# Substitutions in a minibinder against an acyl-CoA N-acyltransferase

The target was an acyl-CoA N-acyltransferase from Phaffomycetaceae.

Target sequence: MSSIELDDITVNNQHVLKVINTNVLPTVYPEEFYKGSLNGFSKFAYYGEVPVGAIKAKLIVPQHHKVPTSVYIESLAVLEPYRHKGIGKKLVEYAIEQAKTSYVHELTLHVWVKQPEVKQWYERLGFEEKEVIPGYYSQQKLDQPDAILMSLKV

Starting binder: QSILEYLQVMVGSNKSRIGGKLAKDVTEEEAIAEIKRFLKARGRDAPERVEAAVNFVRLLVKSRPLLQ

Every structure and binding effect described here was predicted by computation, not measured.

## E5→K and L59→I

Binder residue E5, in helix 1, had no steady contact with the target, while L59, in helix 3, packed against target V19, N23 and L79. Once both substitutions were made, the binder was predicted to grip the target more loosely than the starting design did.

K5 also made no steady contact, and I59 kept only target L79. Isoleucine branches closer to the backbone than leucine, which may have shortened its reach, though the charge reversal at position 5 could have contributed. The starting design remained the current lead.

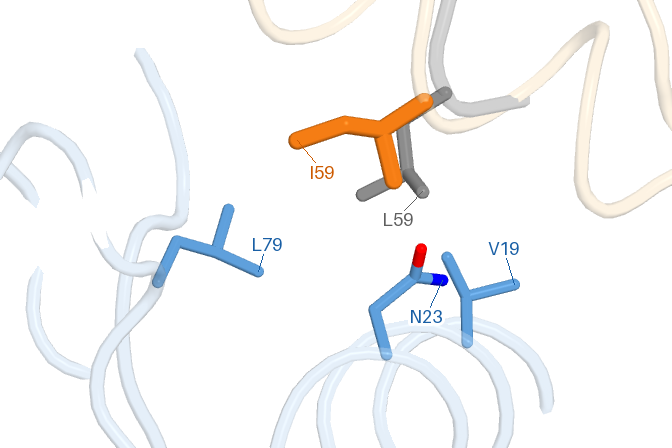
L59→I beside target V19, N23 and L79, with the old side chain gray, the new one orange and target residues blue. The close-ups each come from a single predicted structure, whose polar contacts are dashed; the text goes by what most predictions agree on, which may be fewer bonds.

## R49→A, A53→S and F56→D

In binder helix 3, R49 grazed target G48, A53 grazed target V50, and F56 rested on target V16, V50 and P51. Where these substitutions were made, predicted affinity fell sharply.

The mutant could not be placed on the target with confidence and was dropped. F56→D was the likeliest culprit, since burying a carboxylate against valines and proline costs it its water without supplying a polar partner.

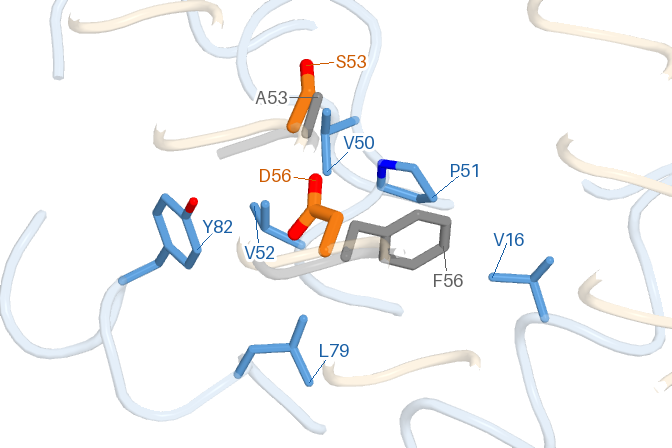
F56→D and A53→S, overlaid on the starting design's pose, near target V16, V50 and P51.

## Q8→M and F56→M

Q8, in binder helix 1, hydrogen-bonded to the backbone of target N12 and packed against N12 and H15. Binder F56 covered target V16, V50 and P51. Swapping in two methionines left the design a stronger predicted binder.

M8 gave up the hydrogen bond and lay against target N13 and H15, while M56 kept V50 and P51. Binder N55 gained a hydrogen bond to target Y82, and binder A52 reached target V50. Flexible, nonpolar side chains may have let the helices settle more snugly, but neither substitution was tested alone. This mutant became the current lead.

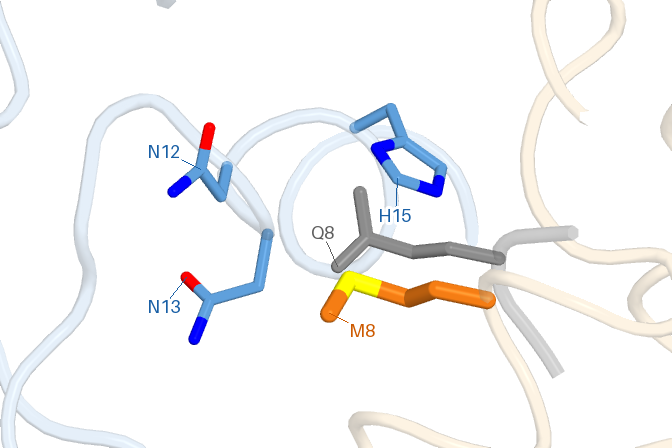
Q8→M beside target N12, N13 and H15.

## I3→V and L4→F

In helix 1 of the current lead, I3 touched target E49, and L4 sat among target N13, F44, Y46 and P51. For this mutant, the modelled interface bound worse.

V3 still touched target E49, and F4 kept all of leucine's partners while adding target V16, so the contacts did not explain the loss. The ring may have fitted awkwardly, or valine may have destabilized the helix. Neither was kept.

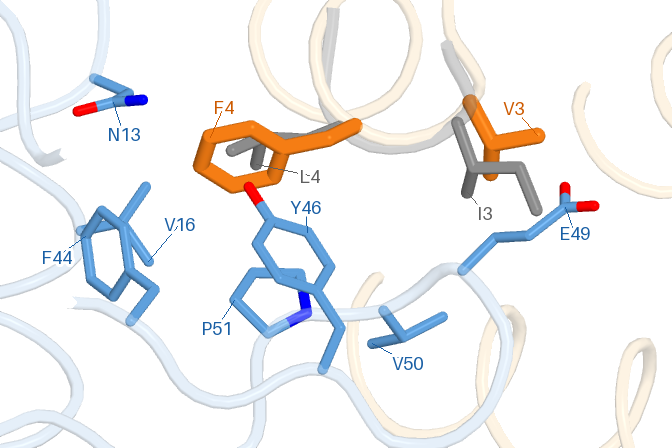
L4→F and I3→V with target N13, V16, F44, Y46, E49 and P51.

## M8→K and S13→N

Binder M8 packed against target N13 and H15, whereas S13, in a binder loop, had no stable partner. Introduced into the current lead, the pair produced a loss in predicted binding.

K8 hydrogen-bonded to the backbone of target N12 and kept H15, but left target N13. The new loop asparagine made no steady contact. The hydrogen bond probably did not repay the cost of bringing a charge into the interface, and the mutant was set aside.

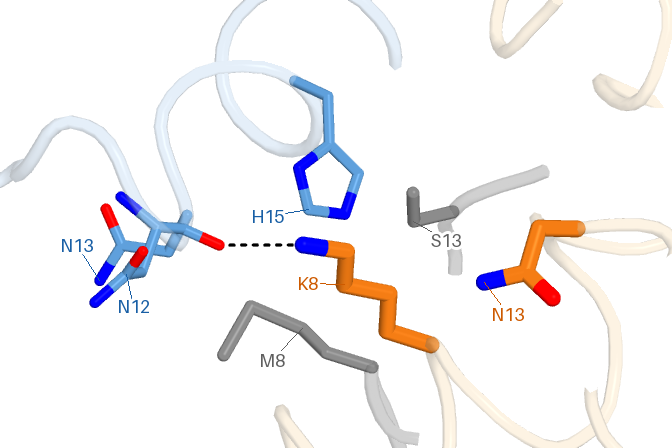
M8→K near target N12, N13 and H15.

## L4→M and S63→V

Binder L4 nestled against target N13, F44, Y46 and P51, and S63, in binder helix 3, touched target V19. In this mutant, the predicted interaction was greatly weakened.

No reliable binding pose emerged, and the current lead stood. Both new residues were hydrophobic, so greasiness alone was apparently not enough. Methionine may have missed leucine's branched fit, or valine may have suited the helix poorly.

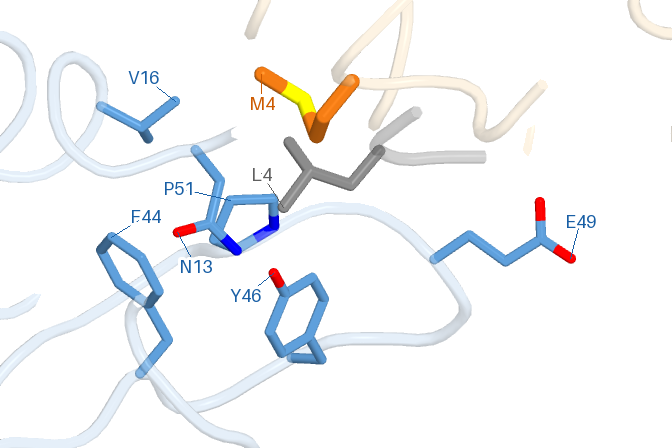
L4→M among target N13, V16, F44, Y46 and P51.

## M8→G, S13→D and A53→V

Binder M8 lay on target N13 and H15, binder S13 had no regular contact, and binder A53 just brushed target V50. With all three replaced, the binder was expected to hold the target far more loosely than the current lead did.

V53 now packed against target V50, but G8 scarcely reached H15, D13 found no partner, and binder N55 lost its bond to target Y82. Glycine both removes a side chain and loosens a helix, which plausibly outweighed the added contact. All three were discarded.

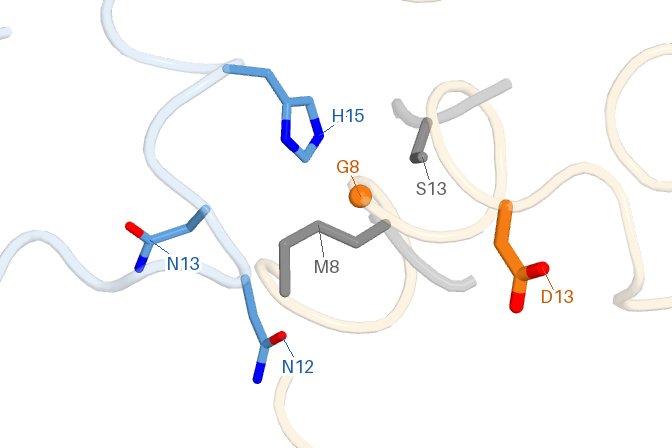
M8→G and S13→D near target N12, N13 and H15.

## A53→S and L66→D

Binder A53 lay at the edge of target V50. L66, late in binder helix 3, packed against target K18 and T22 and hydrogen-bonded to K18 through its backbone. With these substitutions, computed affinity slipped.

S53 remained marginal, and D66 hardly touched target K18, forming no salt bridge despite the opposite charges. Binder S63 also lost target V19. Leucine's nonpolar contact with the lysine and threonine was probably worth more than a nearby negative charge. The current lead was retained.

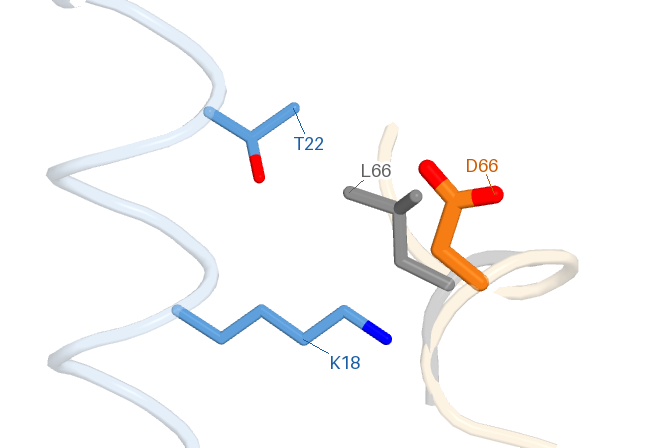
L66→D beside target K18 and T22.

## R49→M and M56→H

In the current lead, R49 packed against target G48 and E49 and formed a salt bridge with the glutamate, while M56 covered target V50 and P51. Swapping in methionine and histidine left a much weaker predicted binder.

Its placement on the target was uncertain, and it was not pursued. Methionine could offer target E49 no strong polar interaction, and histidine brought polar nitrogens to a hydrophobic patch. Either mismatch could have been responsible.

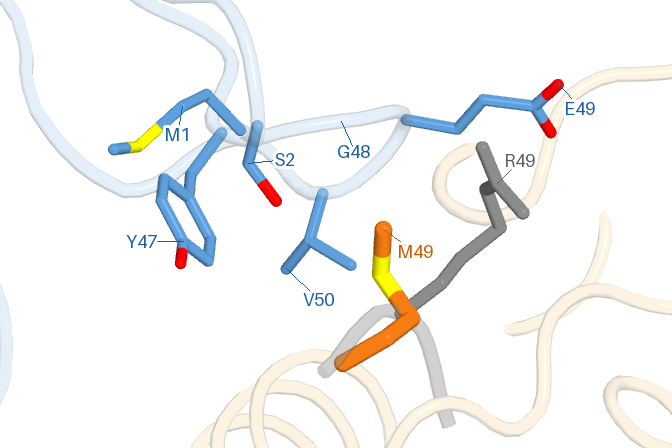
R49→M near target Y47, G48, E49 and V50.

## G19→N and S63→N

G19, in a binder loop, made no lasting contact, and binder S63 rested on target V19. For the double asparagine mutant, the interface was predicted to bind about as well as before.

Binder N19 still had no partner, while N63 kept target V19 and added a hydrogen bond to target N23. Binder L66 took over from L67 on target V19, and binder L4 and A52 lost target Y46 and V50, respectively. Gains and losses may have cancelled, and the current lead was unchanged.

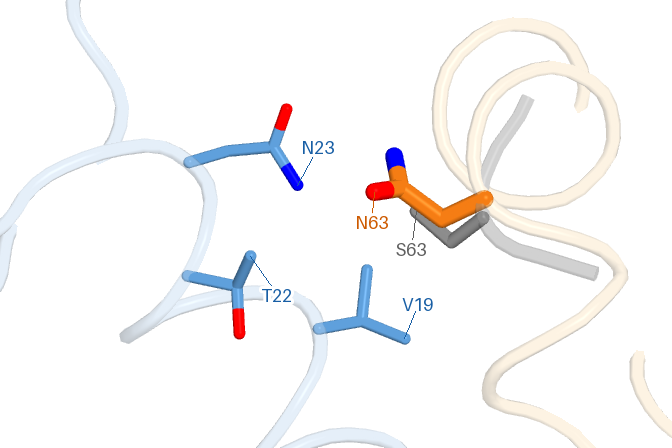
S63→N with target V19, T22 and N23.

## L59→F and L66→E

Both leucines of binder helix 3 faced a target helix, L59 touching V19 and N23 as well as loop residue L79, and L66 touching K18 and T22. Introduced together, the substitutions produced a large loss in predicted binding.

No dependable complex was obtained, so neither was kept. Phenylalanine may have been too bulky for the space at position 59, while glutamate, like aspartate earlier, may have been a poor replacement for nonpolar packing at 66.

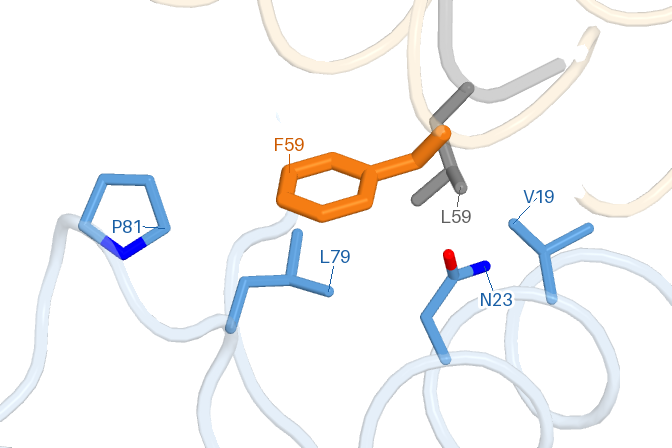
L59→F among target V19, N23, L79 and P81.

## G12→D, R49→N and S63→T

G12, in binder helix 1, had no steady partner. Binder R49 formed its salt bridge with target E49, and binder S63 touched target V19. In the triple mutant, the modelled interaction was weakened.

N49 hydrogen-bonded to both the backbone and side chain of target E49, and D12 made no contact. T63 only skimmed target V19 and N23, while binder L59 lost target V19 and binder M56 lost target P51. Threonine, branched like the valine tried there earlier, may have shifted helix 3, but the effects could not be separated. The mutant was not adopted.

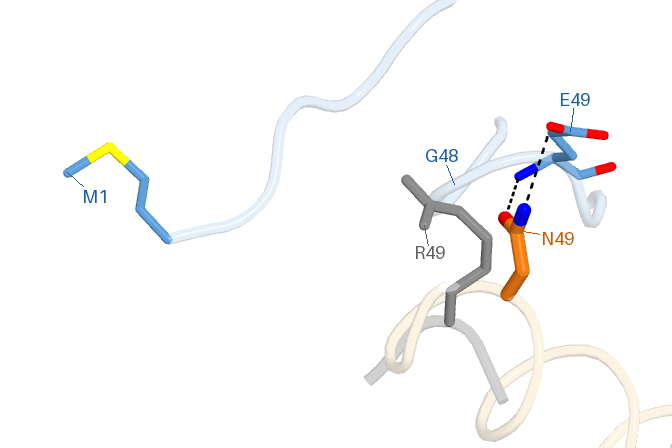
R49→N near target M1, G48 and E49.

## M8→S and R44→N

Binder M8 contacted target N13 and H15, and R44, in a binder loop, formed a second salt bridge with target E49. Once both were shortened, the predicted grip was looser than that of the current lead.

S8 only brushed target N12, N13 and V16. N44 hydrogen-bonded to target E49, but both salt bridges disappeared, as did the bond from binder N55 to target Y82. Reduced packing and lost charge pairing probably both mattered, and the current lead stayed.

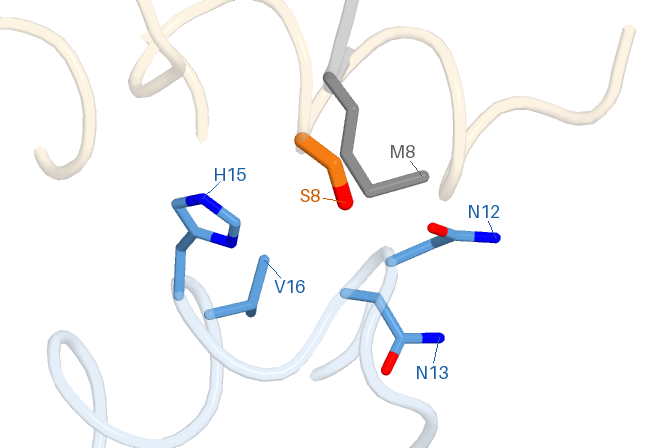
M8→S near target N12, N13, H15 and V16.

## L4→I, A52→M and L67→R

Binder L4 packed against target N13, F44, Y46 and P51. In binder helix 3, A52 touched target V50, and L67 touched target H15 and V19. Where all three were replaced, expected affinity dropped steeply.

The binder's position became unreliable, and the mutant was abandoned. Isoleucine changed the shape at position 4, methionine could have crowded target V50, and arginine put a charge by target V19. No single cause could be assigned.

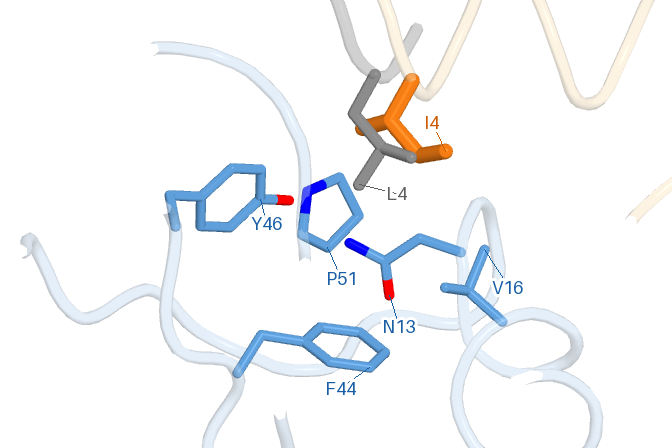
L4→I among target N13, V16, F44, Y46 and P51.

## M8→E and L67→N

Binder M8 and L67 both touched target H15, with M8 also on N13 and L67 on V19. Swapping in these polar residues left a far weaker binder in the prediction.

E8 still packed against target N12, N13 and H15, but N67 made no steady contact. Binder L60 and S63 lost target V19, and binder L66 lost target T22. This suggested that the end of helix 3 had loosened, although the charge at position 8 may have added to the cost. Both were rejected.

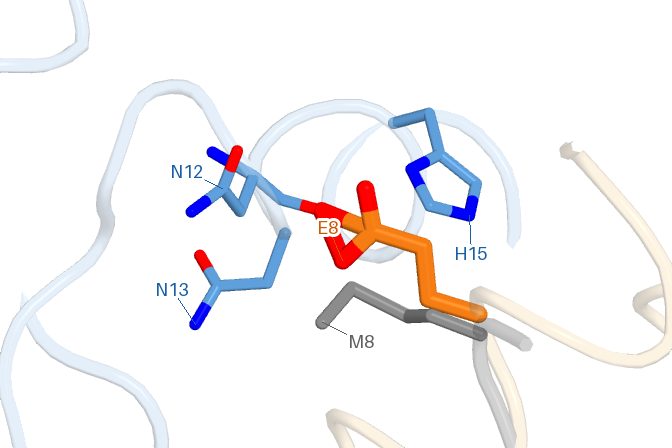
M8→E beside target N12, N13 and H15.

## E48→F and S63→N

E48, in binder helix 3, made only glancing contact with target M1 and Y47, and binder S63 lay on target V19. For this mutant, the computed interface bound better.

F48 packed against target S2, Y47 and G48, and N63 again hydrogen-bonded to target N23, although binder M8 lost target H15 and binder L67 lost target V19. Since S63→N had given no net gain alongside G19→N, the change at 48 was the likelier source of improvement, though it was not isolated. The mutant became the current lead.

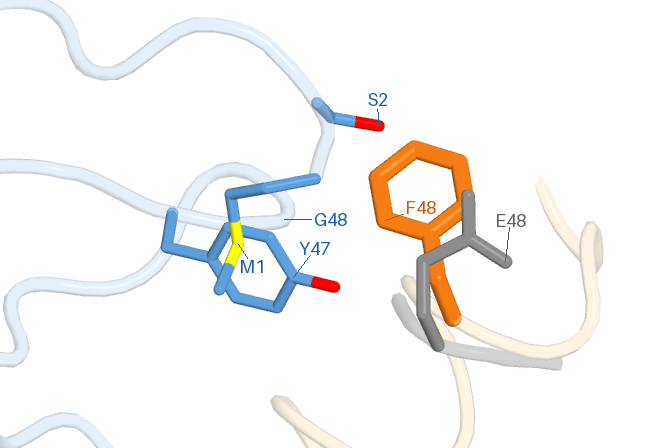
E48→F with target M1, S2, Y47 and G48.

## L7→I, F48→D and R49→N

L7, in binder helix 1, grazed target V50. Binder F48 packed against target S2, Y47 and G48, and binder R49 paired with target E49. Introduced into the current lead, these substitutions produced a gain in predicted binding.

I7 stayed peripheral. D48 exchanged the ring's packing for a hydrogen bond to target S2, and N49 bonded to the backbone and side chain of target E49. Short polar residues may suit these target loops, but R49→N had also appeared in a weaker predicted binder, so the credit belonged to the combination. All three were carried forward.

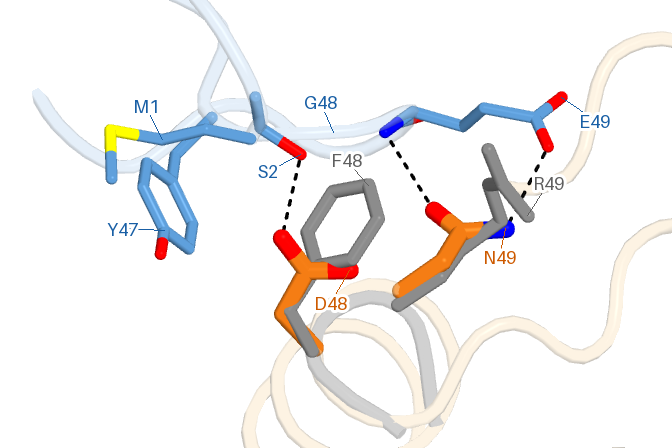
R49→N and F48→D with target S2, Y47, G48 and E49.

## The design and its target

That last mutant was the best overall, with a confidently modelled interface and much stronger predicted binding than the starting design. It carried L7→I, Q8→M, E48→D, R49→N, F56→M and S63→N.

Final binder: QSILEYIMVMVGSNKSRIGGKLAKDVTEEEAIAEIKRFLKARGRDAPDNVEAAVNMVRLLVKNRPLLQ

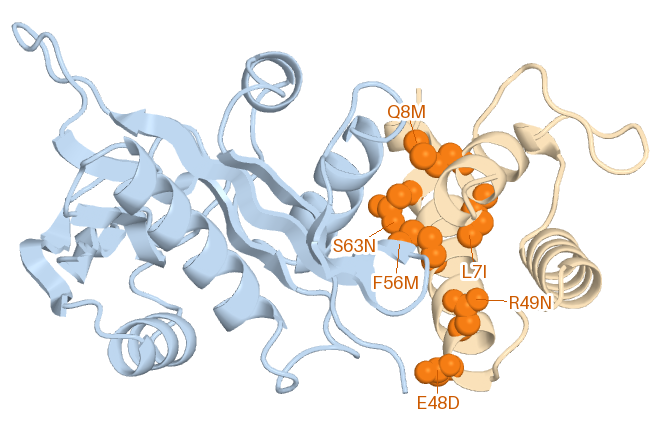
The whole final complex, with the target pale blue, the binder pale orange and side chains that differ from the start as orange spheres.

The predictions favored a hydrophobic center of well-fitted side chains. Binder L4 and M56 covered target V16, V50 and P51, and M8 lay against target N13 and V16. Binder L59, L60 and L66 gathered around target V19, with L59 reaching L79 and L66 reaching K18 and T22.

Around that center, they favored polar partners: binder R44 and N49 for target E49, D48 for target S2, N55 for target Y82, and N63 for target N23. Position 48 also accepted an aromatic ring.

Mutants fared worse in the predictions when they replaced L4 or L59, even with other hydrophobic residues, or put small or charged residues at 8, polar or charged ones at 56, 66 or 67, nonpolar ones at 49, or valine or threonine at 63. Because every mutant combined substitutions, these preferences remained inferences about the individual positions.